The binder covered a patch where the edge of a β-sheet lies alongside a helix, with glycine-rich loops to one side and charged residues around the rim. The patch belongs to a NifU C-terminal domain-containing protein of the NIF FeS cluster assembly system, from an unclassified Campylobacter, and the binder was a 125-residue nanobody. All structures and binding effects here were computed rather than measured, so however plausible, they remain predictions.

Target sequence: MLPFSDEELIEPAKASLAKNLYILERDGGGLEFLGVKNGVVYIKLIGACSGCVASHTTLKYALEKNLKIDIHPDLTLINLNGGKDEFAKL

Starting nanobody: QVQLQESGGGLVQAGGSLRLSCAASGRTSSLDFMGWFRKAPGKEREFVAAIRLSNGNLYYADSVKGRFAFSRDNAKNTVYLQMNSLKPEDTAVYYCVADTPRGGFLIIEDDIDYWGQGTQVTVSS

Folding the sequences together gives this model.
Amino acid sequence: MLPFSDEELIEPAKASLAKNLYILERDGGGLEFLGVKNGVVYIKLIGACSGCVASHTTLKYALEKNLKIDIHPDLTLINLNGGKDEFAKL
Amino acid sequence: QVQLQESGGGLVQAGGSLRLSCAASGRTSSLDFMGWFRKAPGKEREFVAAIRLSNGNLYYADSVKGRFAFSRDNAKNTVYLQMNSLKPEDTAVYYCVADTPRGGFLIIEDDIDYWGQGTQVTVSS
């Protein structure tokens, strides 16, 4: 169980993602932060990384690993191809 | 303070083209990102395209890749969105946006500092 509410996780999640974006920049990628729900950080990959299956797995793993290190080991990260419209339905 | 002024919206037939412009004025030296969001009826606002000003890298939403082309005129602090092969689903209000430096290309809609007033694009079938 996370000791933090979703609202408390928003700014730390943004900071961890911002700190580790260099991983995406090498490949010409970026991301959109969508939000946090039930201890899951939701993003949408942008640029060269958005269409590449291998890059999705590698980038998710790296970004998720850094969220666990920077904030809490129970945090996870999911890429939503449907973006904000998909996030709003959760 | 940065002010953003969009232009170039209008009504166009499916398959047609439009070119949107956004001129930035004010304290523009602090910006690292200029781009476009759009709001279609019944949908959330969505990212369309952007440039990272520091390095010139371009970013596109999957829905517009290959059809939209982003460019800039550094002398005029102006960015353009050339929209080709327009579809009815491209109908939306298009907003120019600008933001300050982050540690990479990270879009956080709620934290974007500067928004234009929007320009309507309507694509009829």

Numbering is sequential along each chain, not by an antibody scheme. In the starting model, CDR3 ran along the target's strand, with binder F105 and I107 making backbone hydrogen bonds to target L31 and F33. CDR2 reached target E25, G29 and I46. From the framework, binder K43 and E44 lay against the target's helix around D85, F47 rested on target I46, and D62 hydrogen-bonded to target S50.

The first variant was G104R, at a CDR3 glycine that only grazed target L21 and E25. Its predicted effect was much weaker binding. The arginine packed on target A18, and binder I107 gained contact with target I46, but no salt bridge to target E25 formed. A long side chain may have been hard to fit between loop and helix.

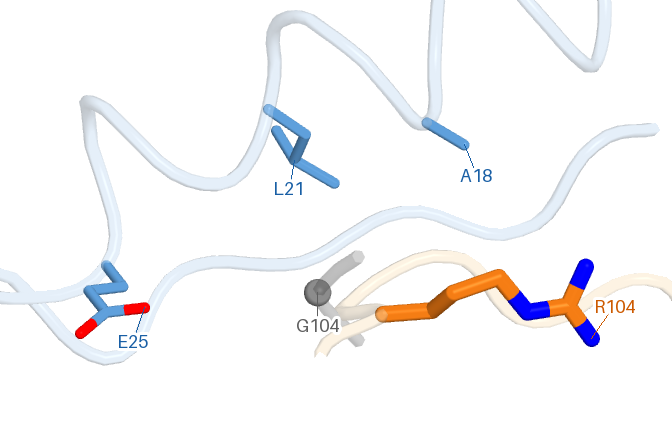
G104R near target A18, L21 and E25, with the old side chain in gray, the new one in orange and the target's residues in blue. The close-ups each come from a single predicted structure, whose polar contacts are dashed; the text counts only contacts that most of the models share.

G104L put a hydrophobic residue in place of the same glycine. As modelled, it left the binder holding the target far less tightly. The leucine packed on target A18, K19, L21 and Y22, while binder F105 lost target G30 and binder E109 stopped packing on target K84. Since charged and nonpolar replacements both fared badly, I suspect the loop needed glycine's small size or its backbone freedom.

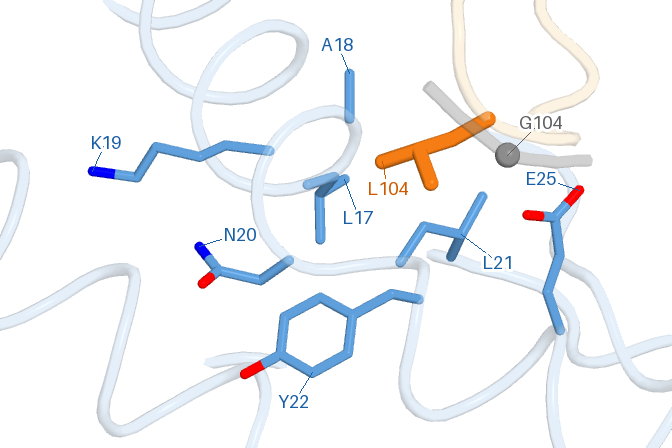
G104L with the target's stretch from L17 to Y22, and E25.

F105M replaced the ring that packed on target G30 and I46. The variant was predicted to bind about as strongly as the starting design, which stayed the best design so far. Methionine kept the backbone bond to target L31 but lost the ring's packing. It added a hydrogen bond to target E25 involving the backbone, and binder Y59 reached target G47, so gains and losses may have balanced.

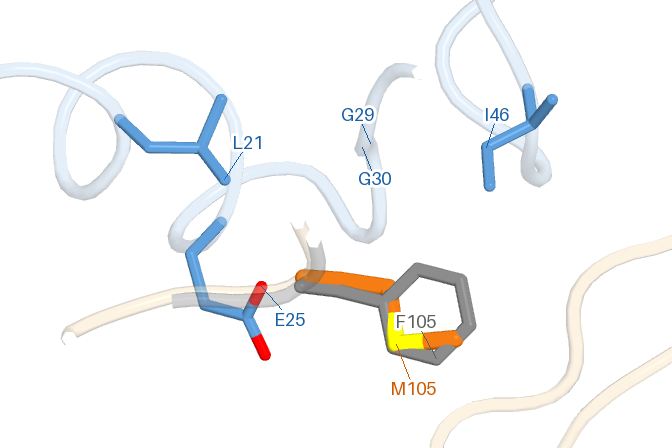
F105M with target L21, E25, G29, G30 and I46.

E109L removed a glutamate that packed on and formed a salt bridge with target K84, but also sat close to the like charge of target E32. The prediction classed the edit as roughly neutral for affinity, and it was not kept. Leucine found no steady contact, while binder I107 gained target I46 and binder E44 lost target A88. Relief from repulsion may have offset the lost bridge in this setting.

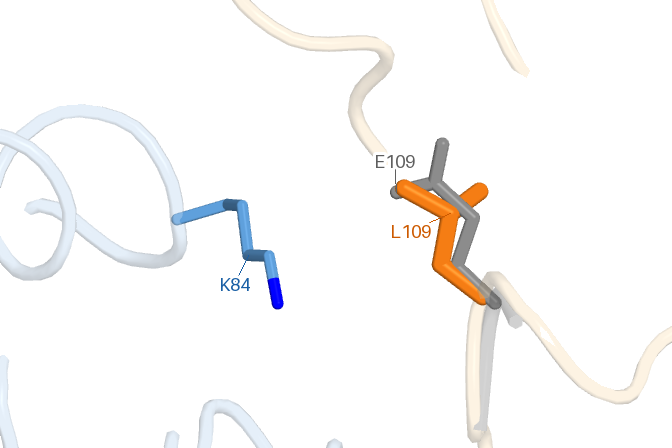
E109L beside target K84.

I107M changed the residue that packed on target E32 and paired its backbone with target L31 and F33. The expected effect was a large weakening of binding. Methionine made the same contacts, so these do not explain the result. One possibility is that isoleucine, being β-branched, held the extended strand conformation better.

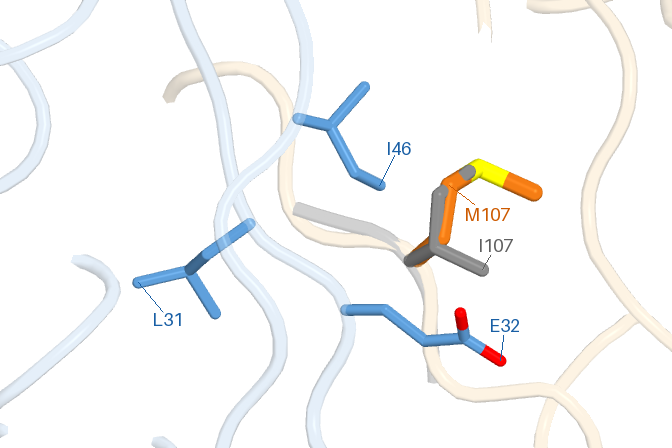
I107M with target L31, E32 and I46.

G103D+L106Q altered a glycine that brushed target A18, L21 and E25, and a leucine that packed on target A18, L21 and L31. Together they were predicted to loosen binding a great deal. The aspartate lay only lightly against target A18 and L21. The glutamine kept target L21 and L31 and hydrogen-bonded to the backbone of target K14, but lost A18. A polar amide in a hydrophobic hollow is a plausible cost, though losing the glycine could have mattered as much.

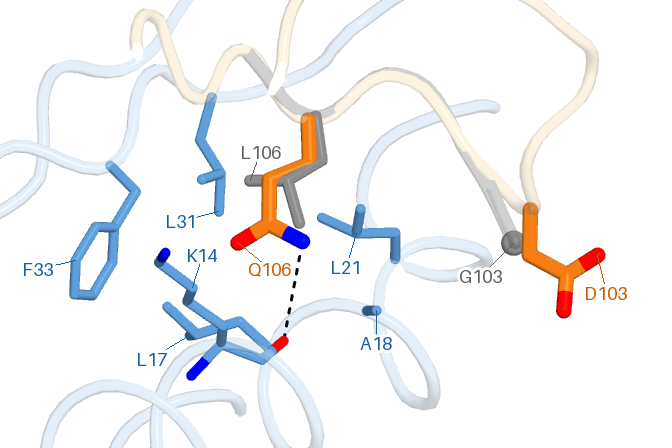
L106Q and G103D with target K14, L17, A18, L21, L31 and F33.

G103M+I107S changed that lightly touching glycine again, along with the strand-pairing isoleucine. This variant was predicted to bind far less strongly than the best design so far. No reliable pose emerged, so there were no new contacts to interpret. Serine, like methionine, lacks β-branching, which fits the earlier idea about position 107, but the two edits could not be separated.

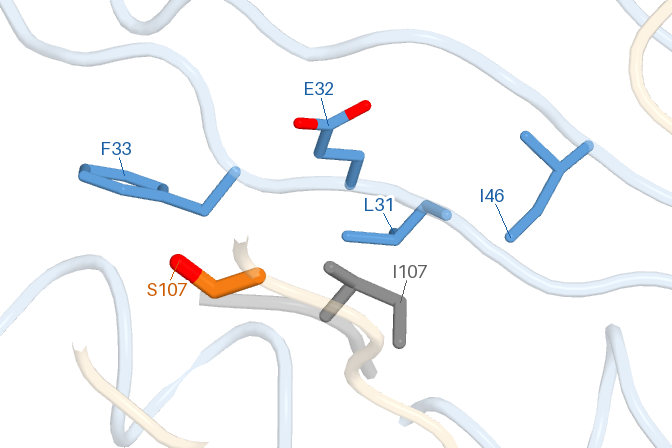
I107S with target L31, E32, F33 and I46.

N57R+D111E combined an edit at a CDR2 asparagine that had no steady contact with one at a CDR3 aspartate that bridged to target K14, close to target E11. The pair was predicted to enhance affinity and became the best design so far. The arginine packed on target G28, and in subsequent models also formed a salt bridge with target E25. The glutamate kept the bridge to target K14 and now packed on it too, though still near E11. Binder I107 also gained target I46. Longer reach may have helped at either position.

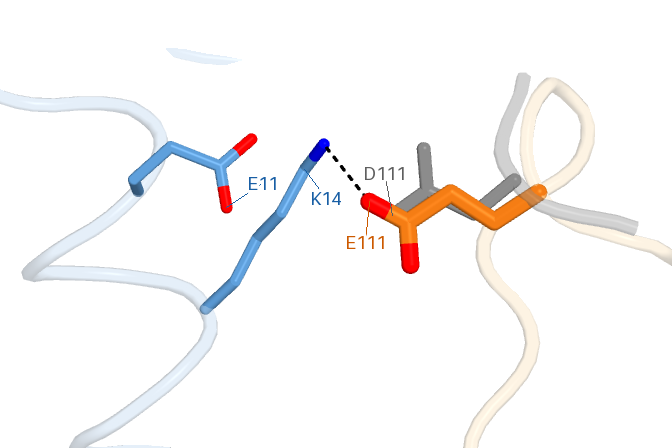
D111E with target E11 and K14.

On that background, L58T+F105L changed a CDR2 leucine with no steady contact and the phenylalanine lying on target G30 and I46. The predicted effect was stronger binding, and both edits were carried forward. The threonine made no steady contact, and the new leucine preserved the ring's packing and backbone bond. Binder Y59 gave up target I46 and gained a hydrogen bond to target E25. Position 105 apparently did not need an aromatic ring, but the gain could equally have come from position 58 adjusting its neighbour.

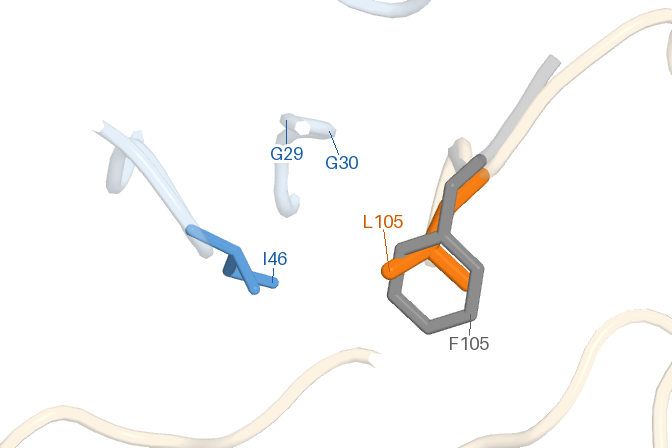
F105L with target G29, G30 and I46.

S29F+R102K replaced a CDR1 serine with no steady contact and a CDR3 arginine that just reached target L21. As modelled, it left the binder binding less tightly than the best design so far. The phenylalanine found no partner and the lysine grazed target L21 as before, so the contacts offer no explanation.

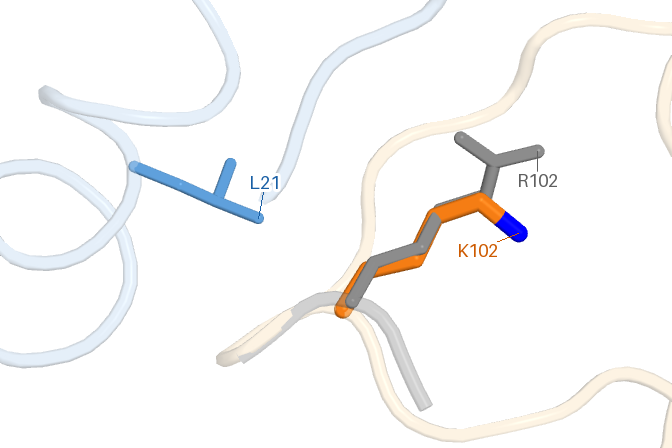
R102K beside target L21.

S29F+D32N changed two CDR1 residues, neither in steady contact with the target. The variant was expected to bind less strongly than the best design so far. The new side chains also stayed clear of the target. Binder R102 gained a salt bridge to target E11, but binder R57 lost its bridge to target E25, Y59 its hydrogen bond there, and L105 its packing on target I46. That suggests an indirect shift in the binding loops. S29F was common to both of these variants, but was never tried alone.

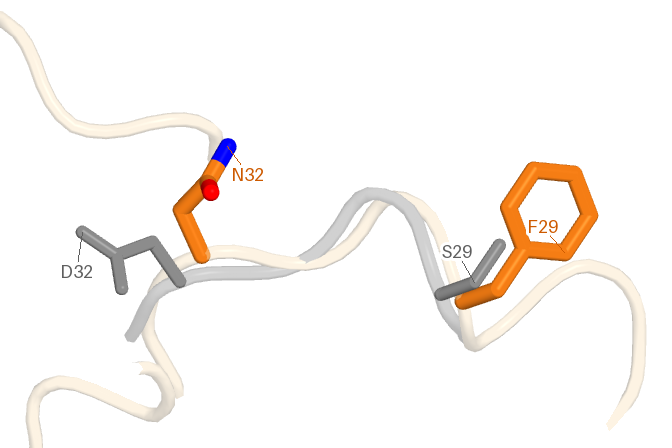
S29F and D32N, with no target residue close enough to be drawn.

F33W+R52L enlarged a CDR1 residue that had no steady contact and removed the CDR2 arginine that bridged to target E25. The pair came out as about neutral for predicted affinity and was not kept. Tryptophan made no steady contact, leucine hardly reached target E25, and binder Y59 exchanged its hydrogen bond there for packing on target I46. Perhaps binder R57 was enough to serve that carboxylate, or the tryptophan compensated indirectly.

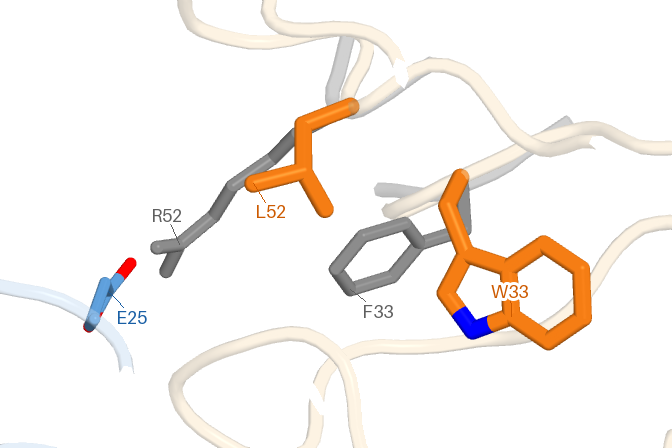
R52L and F33W with target E25.

T100K changed a CDR3 threonine that had no steady contact with the target. The computed effect was stronger binding, and the variant became the best design so far. The lysine made no steady contact either. Binder K65 gained a hydrogen bond to target S50, while binder I108 stopped packing on target F33 and binder E111 on target K14. These shifts do not clearly explain the gain, which may have come through the loop's conformation or charge.

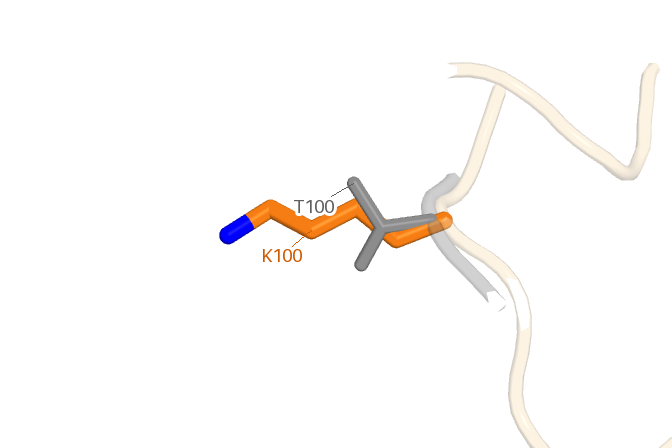
T100K, with no target residue close enough to be drawn.

E109I returned to the glutamate that bridged to target K84 near target E32. It was predicted to leave the binder less tightly bound than the best design so far. Isoleucine only skimmed target E32, binder E44 lost target A88, and binder K65 lost target S50. Leucine had been neutral here despite also giving up the bridge, so the difference may lie in side-chain shape or in the changed background. Neither hydrophobic residue found a useful surface.

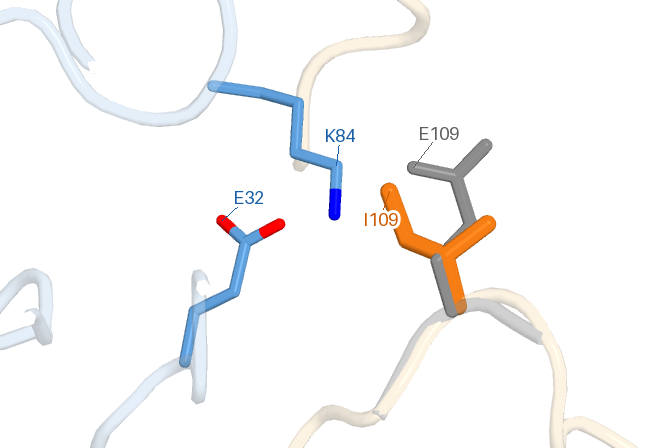
E109I with target E32 and K84.

R57D+D110S replaced an aspartate that grazed target K14 and an arginine that packed on target G28 and held target E25 by both a salt bridge and a hydrogen bond to its backbone. The variant was predicted to bind less strongly than the best design so far. Neither new residue made steady contact, and binder K65 lost target S50. Reversing the charge beside a target glutamate is the more obvious suspect, although it was not isolated.

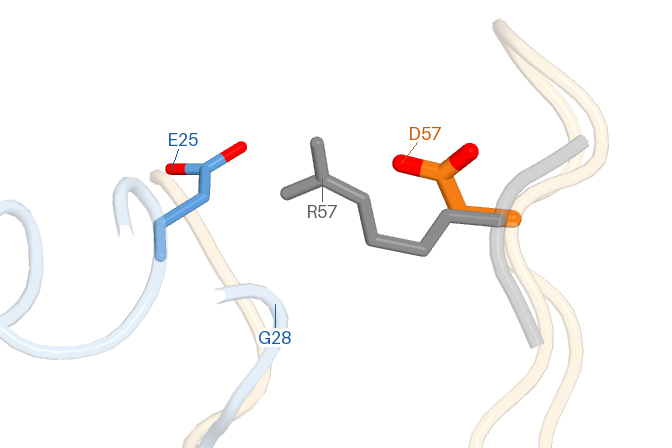
R57D with target E25 and G28.

Y59M removed the CDR2 tyrosine that hydrogen-bonded to target E25 and packed on target G29. The edit was predicted to reduce affinity sharply. Methionine spread over target G28, G29, I46 and G47, and binder I108 regained target F33. However, the hydrogen bond was gone, binder R57 lost its bridge to target E25, and binder L105 lost target G30. A flexible chain may have supported its neighbours less well than a rigid ring.

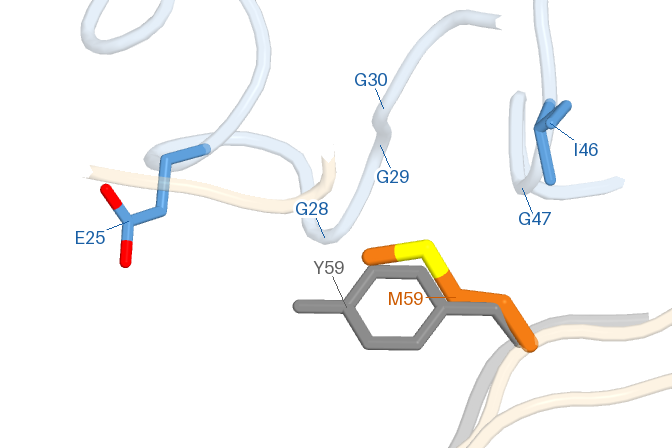
Y59M with target E25, G28, G29, G30, I46 and G47.

Y59R put a positive charge in place of the same tyrosine between target E25 and G29. The predicted effect was much weaker binding. Arginine packed on target G28 and hydrogen-bonded to its backbone, without bridging to E25. Binder R57 lost target G28 and binder K65 lost target S50, though binder I108 and E111 regained their packing. Since F33W+R52L had shed the tyrosine's hydrogen bond at no net cost, the flat ring against the glycine loop may be what both replacements lacked.

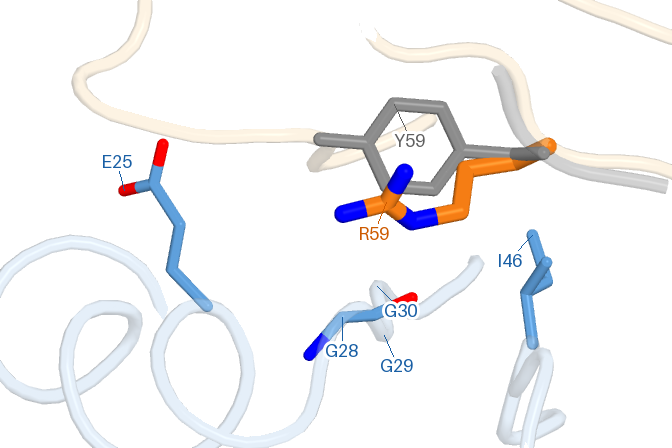
Y59R with target E25, G28, G29, G30 and I46.

The best design overall carried N57R+L58T+T100K+F105L+D111E. It was predicted to bind far better than the start, and its interface was modelled with confidence.

Final nanobody: QVQLQESGGGLVQAGGSLRLSCAASGRTSSLDFMGWFRKAPGKEREFVAAIRLSNGRTYYADSVKGRFAFSRDNAKNTVYLQMNSLKPEDTAVYYCVADKPRGGLLIIEDEIDYWGQGTQVTVSS

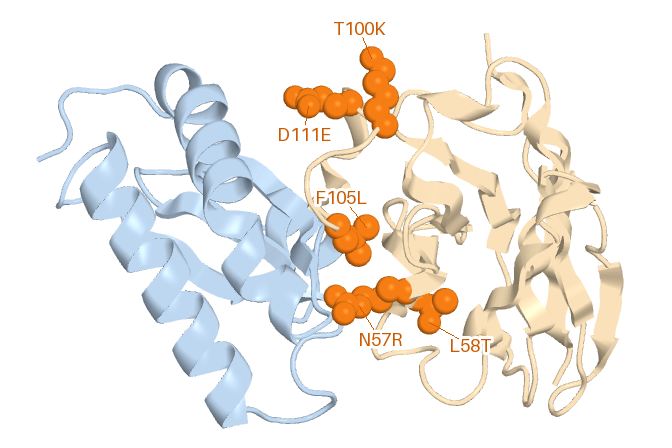
The whole final complex, with the target in pale blue, the binder in pale orange and the side chains that differ from the start as orange spheres.

For this target, the predictions favored a CDR3 that pairs its backbone with target L31 and F33, with isoleucine at binder 107 and glycine just ahead of the strand at 104. They favored leucine at binder 105 over target G30 and I46, and leucine at 106 against target A18, L21 and L31, although the evidence for those two, and for glycine at 103, came from paired edits.

In CDR2, the predictions favored tyrosine at binder 59 against target G29 and a positive charge near target E25, supplied by binder R57 and R52, the latter apparently replaceable. At the rim, the best design had glutamates at binder 109 and 111 facing target K84 and K14, and lysine at 100 helped without steady contact. The changes to avoid were bulky side chains at binder 104, flexible replacements at 59 or 107, and, less certainly, a polar residue at 106, an acid at 57 or phenylalanine at 29.